# Side-chain substitutions in a minibinder against a Streptomyces tautomerase-domain protein

The site examined on the 4-oxalocrotonate tautomerase domain-containing protein from Streptomyces posed a problem of mixed chemistry. Aromatic and aliphatic side chains lay close to charged groups and the chain's amino terminus, so a binder had to cover nonpolar surface while accommodating polar neighbours. None of the binders was made or assayed, and all structures and outcomes were computed.

Target sequence: MPHFTVHISEAALDETAEEGLIRRLADAVGSVYGKQFSRLVAVDLIGIPQRRRGIGGKPTDHLAPNITLSLREAAYRHPDVPNAPARLITAITDAVADVLGEQTREQVTVGLLSVPEGRSGTGGRVA

Starting minibinder, 84 residues: DEERRERFYREEFEEALRHYGREDFDVDELFEEFKEAVEEGDAERLVNIFGDDEVEAELEELFAEDEVTIGLVIMLLILLAAAQ

Predicted structure:
């Protein structure tokens, strides 16, 4: 299943932002692969308290959203979905900016990770 | 380009068979059966190829809503295989 990990300021997470991020990130995946696939998307929101992010060896209060999506590599190179990585980065960034405000857009970072075959597990078994 | 697409579908179909625990199979024979079942809209035949409850549930949803193509089923299998 497509899986998002979102690292974001604890202070930015309220009920509206939580619901909006979960919905809009699922729809971002659906906009690239097909609307019927939005229901497959899992989202984990991880709030970072003040001073729990460090940059250059120093704690910082600057907590730009960091979004990581994990898929199989085949999803990024599917012949029926041209430019999937670029389209995902755009759609994910748009989703975050729509929920958290346009001022956030330039600070949003997106990572696309691949899970190789044989490198995921469920219930203690390779899945 | 069509040959590249078919090769991709076949490769990802094979990965899906291994993922769902099929141990002893002729991938060429099953891939032809898979393509026929999709073209015929035969969801039950597709479910029997994989024998997995999650795949069954998602295939039933897929066939209920839209015209189903080989590419769409391959997409479903790729997306289901991604782990959290």
């Amino acid at each position: 299943m497509p899986h998002f990990t979102v690292h974001i300021s604890e202070a930015a997470l309220d009920e509206t932002a939580e619901e909006g991020l979960i919905r809009r990130l699922a729809d971002a995946v659906g906009s690239v692969y097909g609307k019927q696939f939005s229901r497959l998307v899992a989202v984990d929101l991880i709030g970072i308290p003040q001073r729990r992010r460090g940059i250059g060896g120093k704690p910082t209060d600057h907590l730009a959203p960091n979004i990581t999506l994990s898929l199989r590599e085949a999803a990024y190179r599917h012949p029926d979905v041209p430019n999937a990585p670029a389209r995902l980065i755009t759609a994910i960034t748009d989703a975050v900016a729509d929920v958290l405000g346009e001022q956030t857009r330039e600070q949003v970072t997106v990572g696309l990770l691949s899970v190789p075959e044989g490198r995921s597990g469920t219930g203690g078994r390779v899945a | 380009d069509e040959e590249r697409r078919e090769r991709f579908y076949r490769e990802e179909f094979e990965e899906a068979l291994r993922h769902y625990g099929r141990e002893d199979f002729d991938v060429d024979e099953l891939f032809e059966e898979f393509k026929e079942a999709v073209e015929e809209g035969d969801a039950e035949r597709l479910v029997n190829i994989f024998g997995d409850d999650e795949v069954e549930a998602e295939l039933e949803e897929l066939f209920a809503e839209d015209e189903v193509t080989i590419g769409l089923v391959i997409m479903l299998l790729i997306l289901l295989a991604a782990a959290q």

All substitutions were in the binder. Each candidate was built from and compared with the parent, the best design at that point.

## E15R/E54D

After E15R/E54D, the binder was predicted to hold the target about as tightly as the parent did. In binder helix 1, E15 had lain near the similarly charged target E117, whereas R15 touched both E117 and target R72, possibly trading one repulsion for another. In helix 4, D54 lost a marginal contact with target M1. The parent was kept.

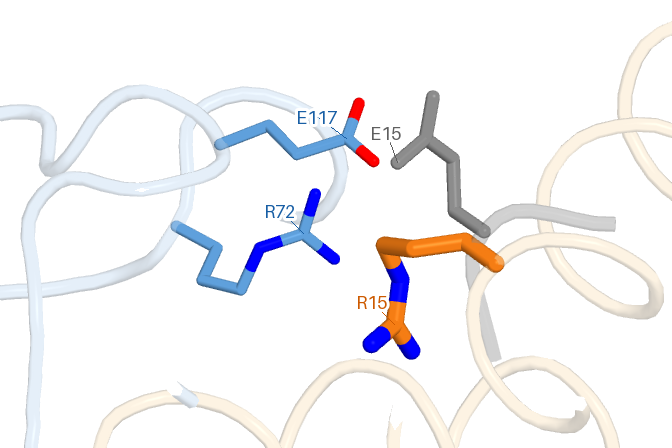
E15R beside target R72 and E117, with the old side chain gray, the new one orange and target residues blue. Only one of the repeated predictions is pictured each time, with dashes for its possible hydrogen bonds; some don't hold up in repeat predictions, and the text doesn't count them.

## D66Y

The D66Y variant looked, in the prediction, like neither a better nor a worse binder than the parent. The loop aspartate had no persistent partner, while tyrosine rested against target Q36. Binder L62 meanwhile lost contact with target F37, perhaps offsetting that addition. The substitution was dropped.

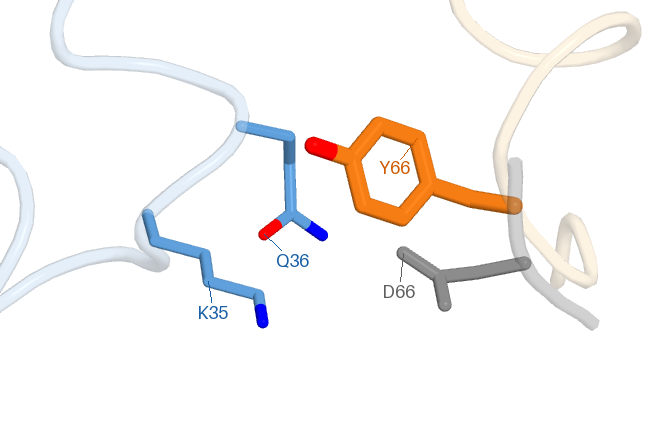
D66Y shown with target K35 and Q36.

## D66E

With D66E, computed binding came out about equal to that of the parent, which was retained. Glutamate preserved the charge and extended the side chain but, like aspartate, formed no lasting contact with the target.

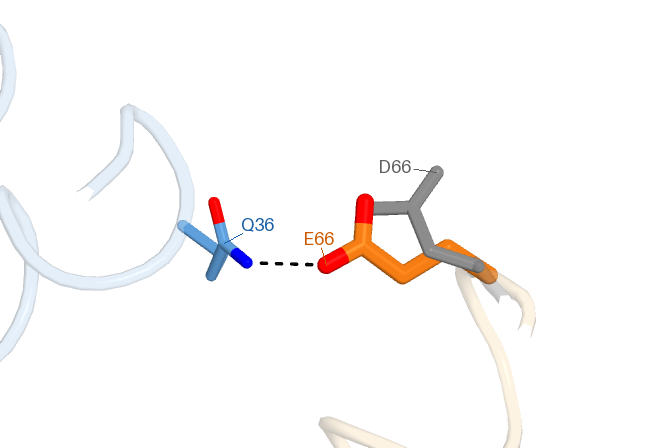
D66E shown with target Q36.

## L72Q

With L72Q, the binder was expected to bind more tightly. Leucine in helix 5 had packed against target F37, whereas glutamine only grazed target Q36 and F37. The neighbouring binder G71 gained a backbone hydrogen bond to target H78, and binder R5 and A82 reached target P79 and R72, respectively. The benefit may therefore have come indirectly, from a shift in how the binder sat. This candidate became the parent.

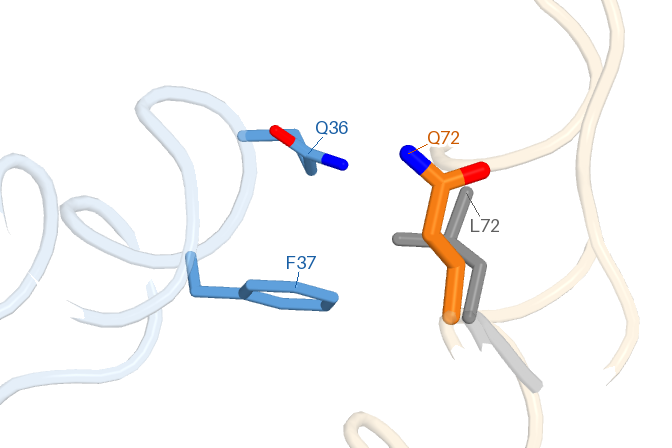
L72Q alongside target Q36 and F37.

## E15A/I78N

Predicted binding after E15A/I78N was weaker. Alanine removed the charge near target E117, along with most of that contact. In helix 5, I78 had covered target A74 and A75, but asparagine kept only A75. A polar amide probably suited these methyl groups poorly, although neither substitution was examined alone. Both were discarded.

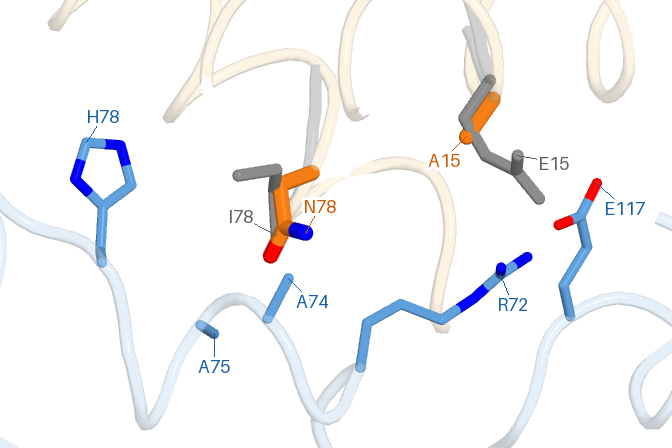
I78N and E15A with target R72, A74, A75, H78 and E117.

## E61D/M75I

The E61D/M75I variant, modelled in complex with the target, was seemingly no different as a binder. The shorter D61 in helix 4 largely withdrew from target R39. In helix 5, isoleucine preserved methionine's contacts with target Y33, F37 and H78, suggesting that either nonpolar shape could fit against these rings. The parent stood.

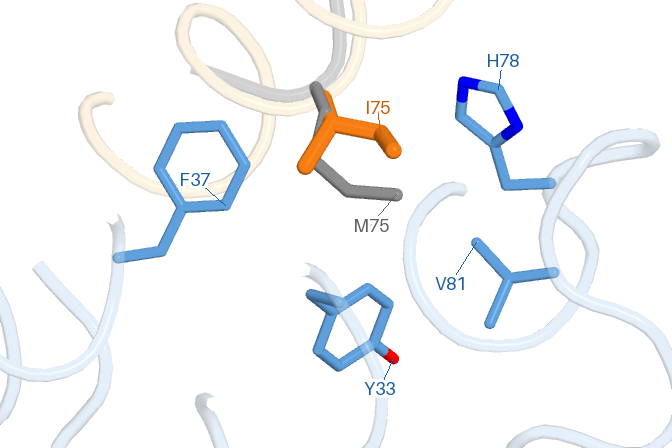
M75I among target Y33, F37, H78 and V81.

## L79F

After L79F, the modelled binder held the target about as tightly as the parent did. Leucine in helix 5 had contacted target P2, F37 and L40, with its main chain hydrogen-bonded to that of target M1. Phenylalanine preserved these interactions and also reached target Y33 and L71. The broader nonpolar contact brought no evident advantage, and the parent was unchanged.

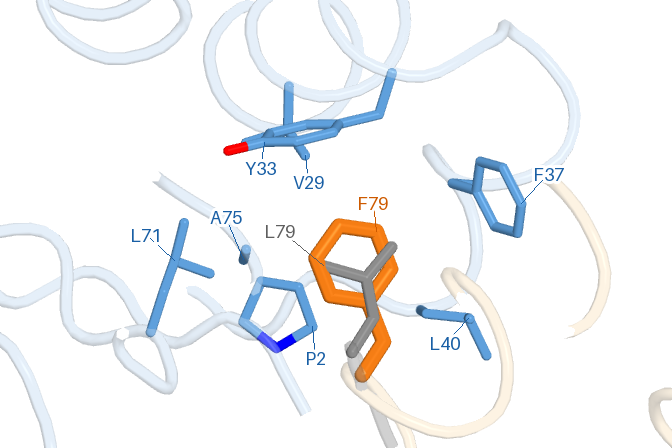
L79F with target P2, V29, Y33, F37, L40, L71 and A75.

## E65G

The E65G variant appeared to be neither a better nor a worse predicted binder than the parent. This loop glutamate had only brushed target Q36, so removing its side chain presumably sacrificed little. Glycine was not adopted.

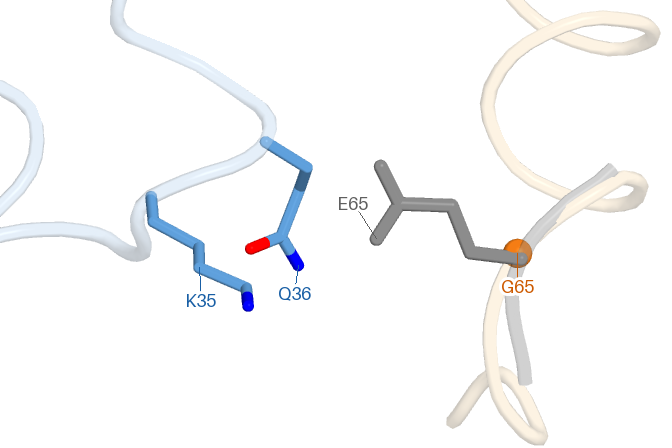
E65G shown with target K35 and Q36.

## R5K/E12K

With R5K/E12K, predicted binding came out level with the parent's. In helix 1, K5 maintained arginine's salt bridge to target D80 and its contact with target P79. K12 still touched target A74 but replaced a salt bridge to target R77 with a like-charge pairing. New contacts elsewhere, from binder I78 to target R72 and binder A82 to target V115, may have compensated. The pair was not kept.

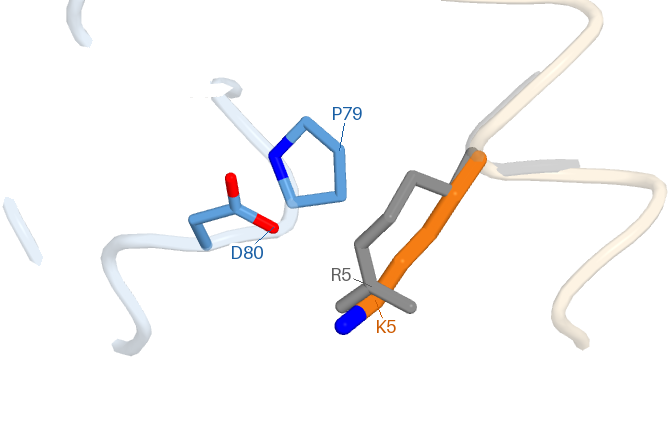
R5K beside target P79 and D80.

## E15Y/A83Y

With E15Y/A83Y, the binder was expected to bind just as tightly. Y15 lay against target R72 and E117 without glutamate's repelling charge. Near the binder's carboxyl terminus, Y83 merely skimmed the target around M1 and S120, much as alanine had, so its bulk apparently went unused. The parent was retained.

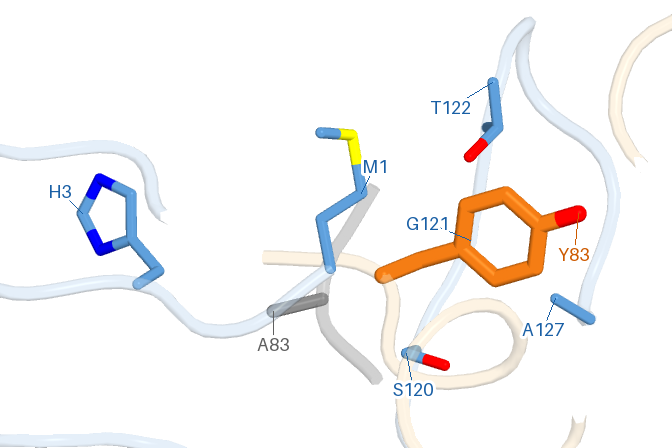
A83Y with target M1, H3, S120, G121, T122 and A127.

## E12Q/E58Q

Computed binding after E12Q/E58Q was essentially the same. Q12 lost the salt bridge to target R77 while remaining against target A74. In helix 4, Q58 exchanged a salt bridge to target R39 for a hydrogen bond and stayed against target L40. These ion pairs thus seemed dispensable, as is common where water competes for charges. Neither substitution was carried forward.

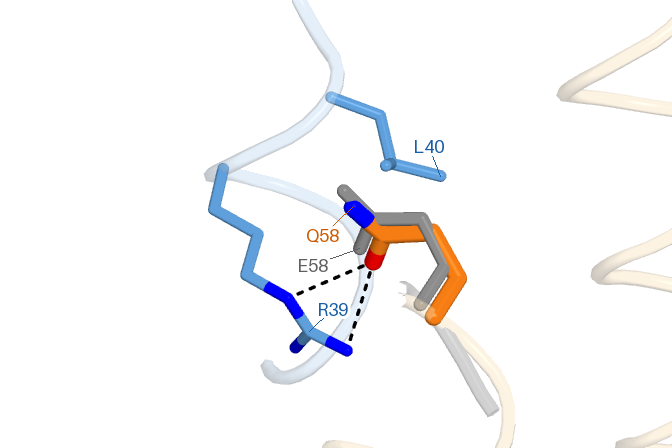
E58Q beside target R39 and L40.

## Q84H

Modelled with the target, the Q84H variant seemed to bind no differently. The terminal glutamine had lightly touched target M1, whereas histidine settled against target A127. Exchanging partners at the chain end apparently mattered little, and the parent remained.

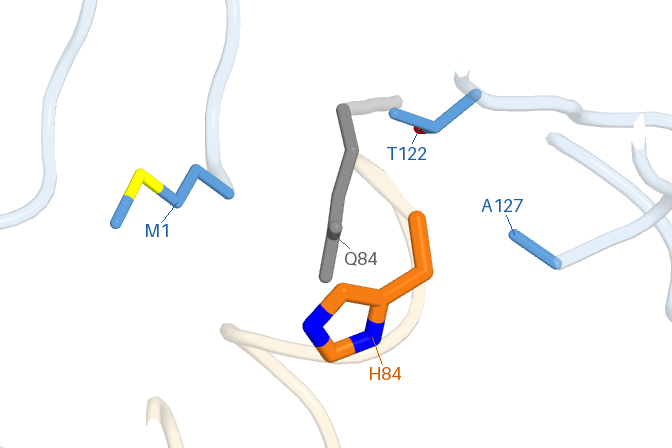
Q84H with target M1, T122 and A127.

## L79Y

After L79Y, the binder was predicted to hold the target more loosely than the parent did. Tyrosine kept leucine's contacts, reached target V29 and hydrogen-bonded to the backbone of target F37, while binder L62 lost its contact with that residue. Because phenylalanine had been tolerated, the hydroxyl was the likely liability: removing it from water may have cost more than the new bond repaid. The candidate was rejected.

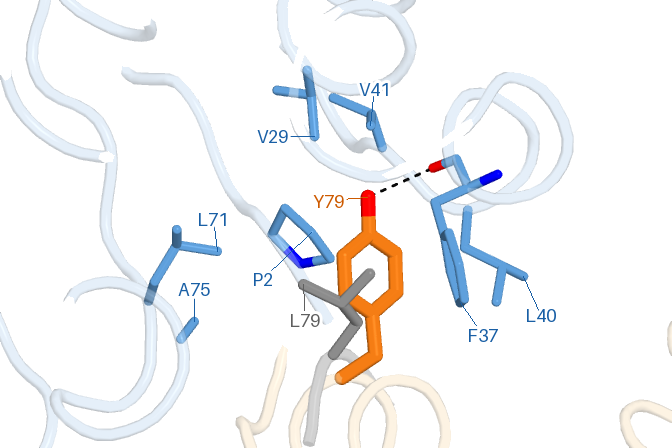
L79Y among target P2, V29, F37, L40, V41, L71 and A75.

## I74T/A81L

The I74T/A81L variant looked like a worse binder than the parent in the prediction. In helix 5, T74 remained marginally in touch with target H78, and L81 lay against target R72 as alanine had. The contacts did not explain the decline or assign it to either substitution, and both were dropped.

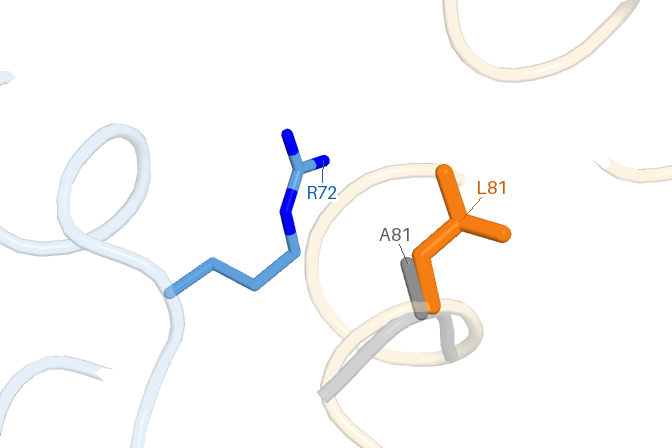
A81L beside target R72.

## L62M

With L62M, modelled binding came out roughly equal to the parent's. Leucine in helix 4 had touched target Q36 and F37, while methionine retained only F37, suggesting that the contact with Q36 contributed little. Leucine was kept.

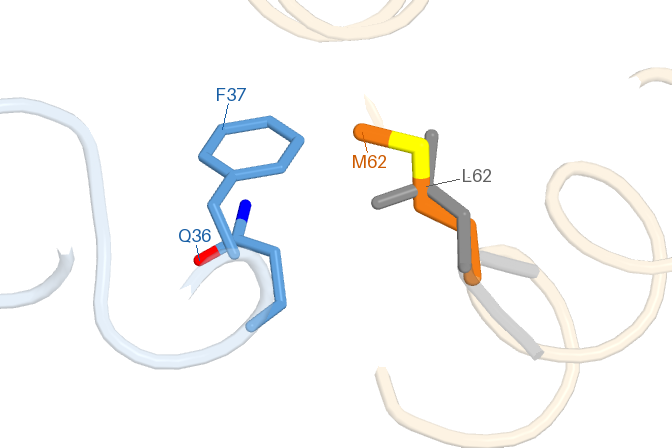
L62M alongside target Q36 and F37.

## M75T/L79F

With M75T/L79F, the binder was expected to bind more tightly. Threonine stayed against target Y33 and F37 and formed a hydrogen bond to target H78, where methionine had offered only packing. F79 added target V29, Y33 and L71 to leucine's contacts, and binder H19 gained a hydrogen bond to the backbone of target A127.

L79F alone had been neutral on the same parent, so the gain required M75T, plausibly through the pairing of its hydroxyl with the histidine. Whether threonine also needed F79 remained unknown. This candidate became the parent.

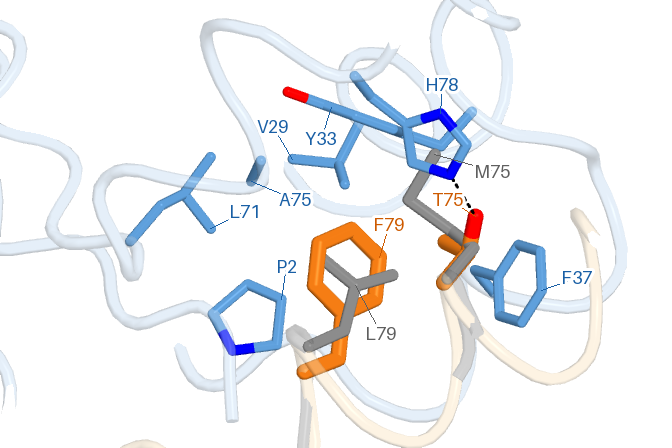
L79F and M75T with target P2, V29, Y33, F37, L71, A75 and H78.

## F8M

Predicted binding after F8M was weaker. In helix 1, phenylalanine had spanned target A74, R77, H78 and P79, of which methionine retained only P79. A flexible chain apparently could not replace the broad ring, even though binder Y9 also came to touch target P79. The parent was kept.

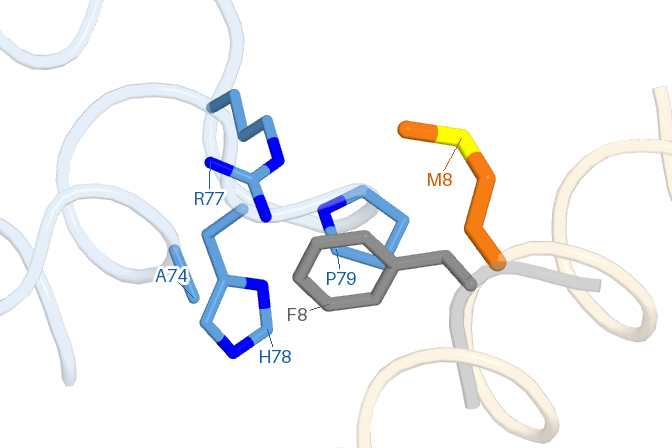
F8M with target A74, R77, H78 and P79.

## L72Q/M75T/L79F and the preferences of the site

The best design overall carried L72Q/M75T/L79F. It was predicted to bind better than the starting design, and its interface was modelled with confidence.

Final sequence: DEERRERFYREEFEEALRHYGREDFDVDELFEEFKEAVEEGDAERLVNIFGDDEVEAELEELFAEDEVTIGQVITLLIFLAAAQ

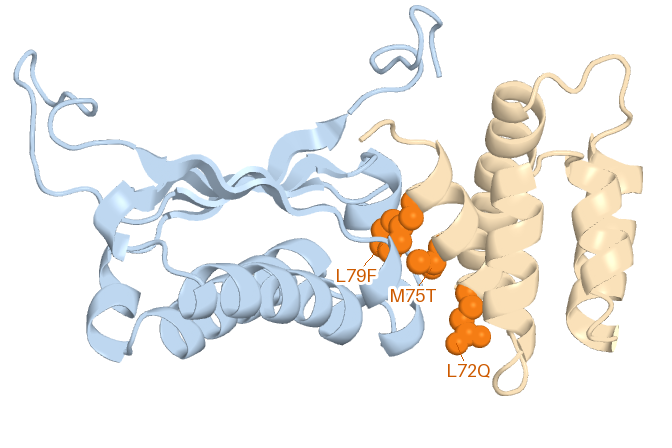
The whole final complex, with the target pale blue, the binder pale orange and side chains that differ from the start as orange spheres.

The predictions favored a largely nonpolar face on binder helix 5, with selected polar residues. Position 79 suited leucine or phenylalanine against target P2, F37 and L40, and the best combination paired phenylalanine with threonine at 75, within hydrogen-bonding reach of target H78. Glutamine was preferred to leucine at 72. Binder L76 covered target F37, binder I78 covered target A74 and A75, and the main chain at binder positions 79 and 82 hydrogen-bonded to target M1. In helix 1, the aromatic F8 was favored against the target stretch from A74 to P79.

The substitutions tried at binder positions 5, 12, 58 and 61, and at loop positions 65, 66, 83 and 84, made little predicted difference, even where salt bridges were lost. The predictions argued against tyrosine at 79, methionine at 8, and the pairs E15A/I78N and I74T/A81L. Overall, they favored preserving the nonpolar contacts at 8, 79 and probably 78, and placing a small hydroxyl-bearing side chain beside target H78.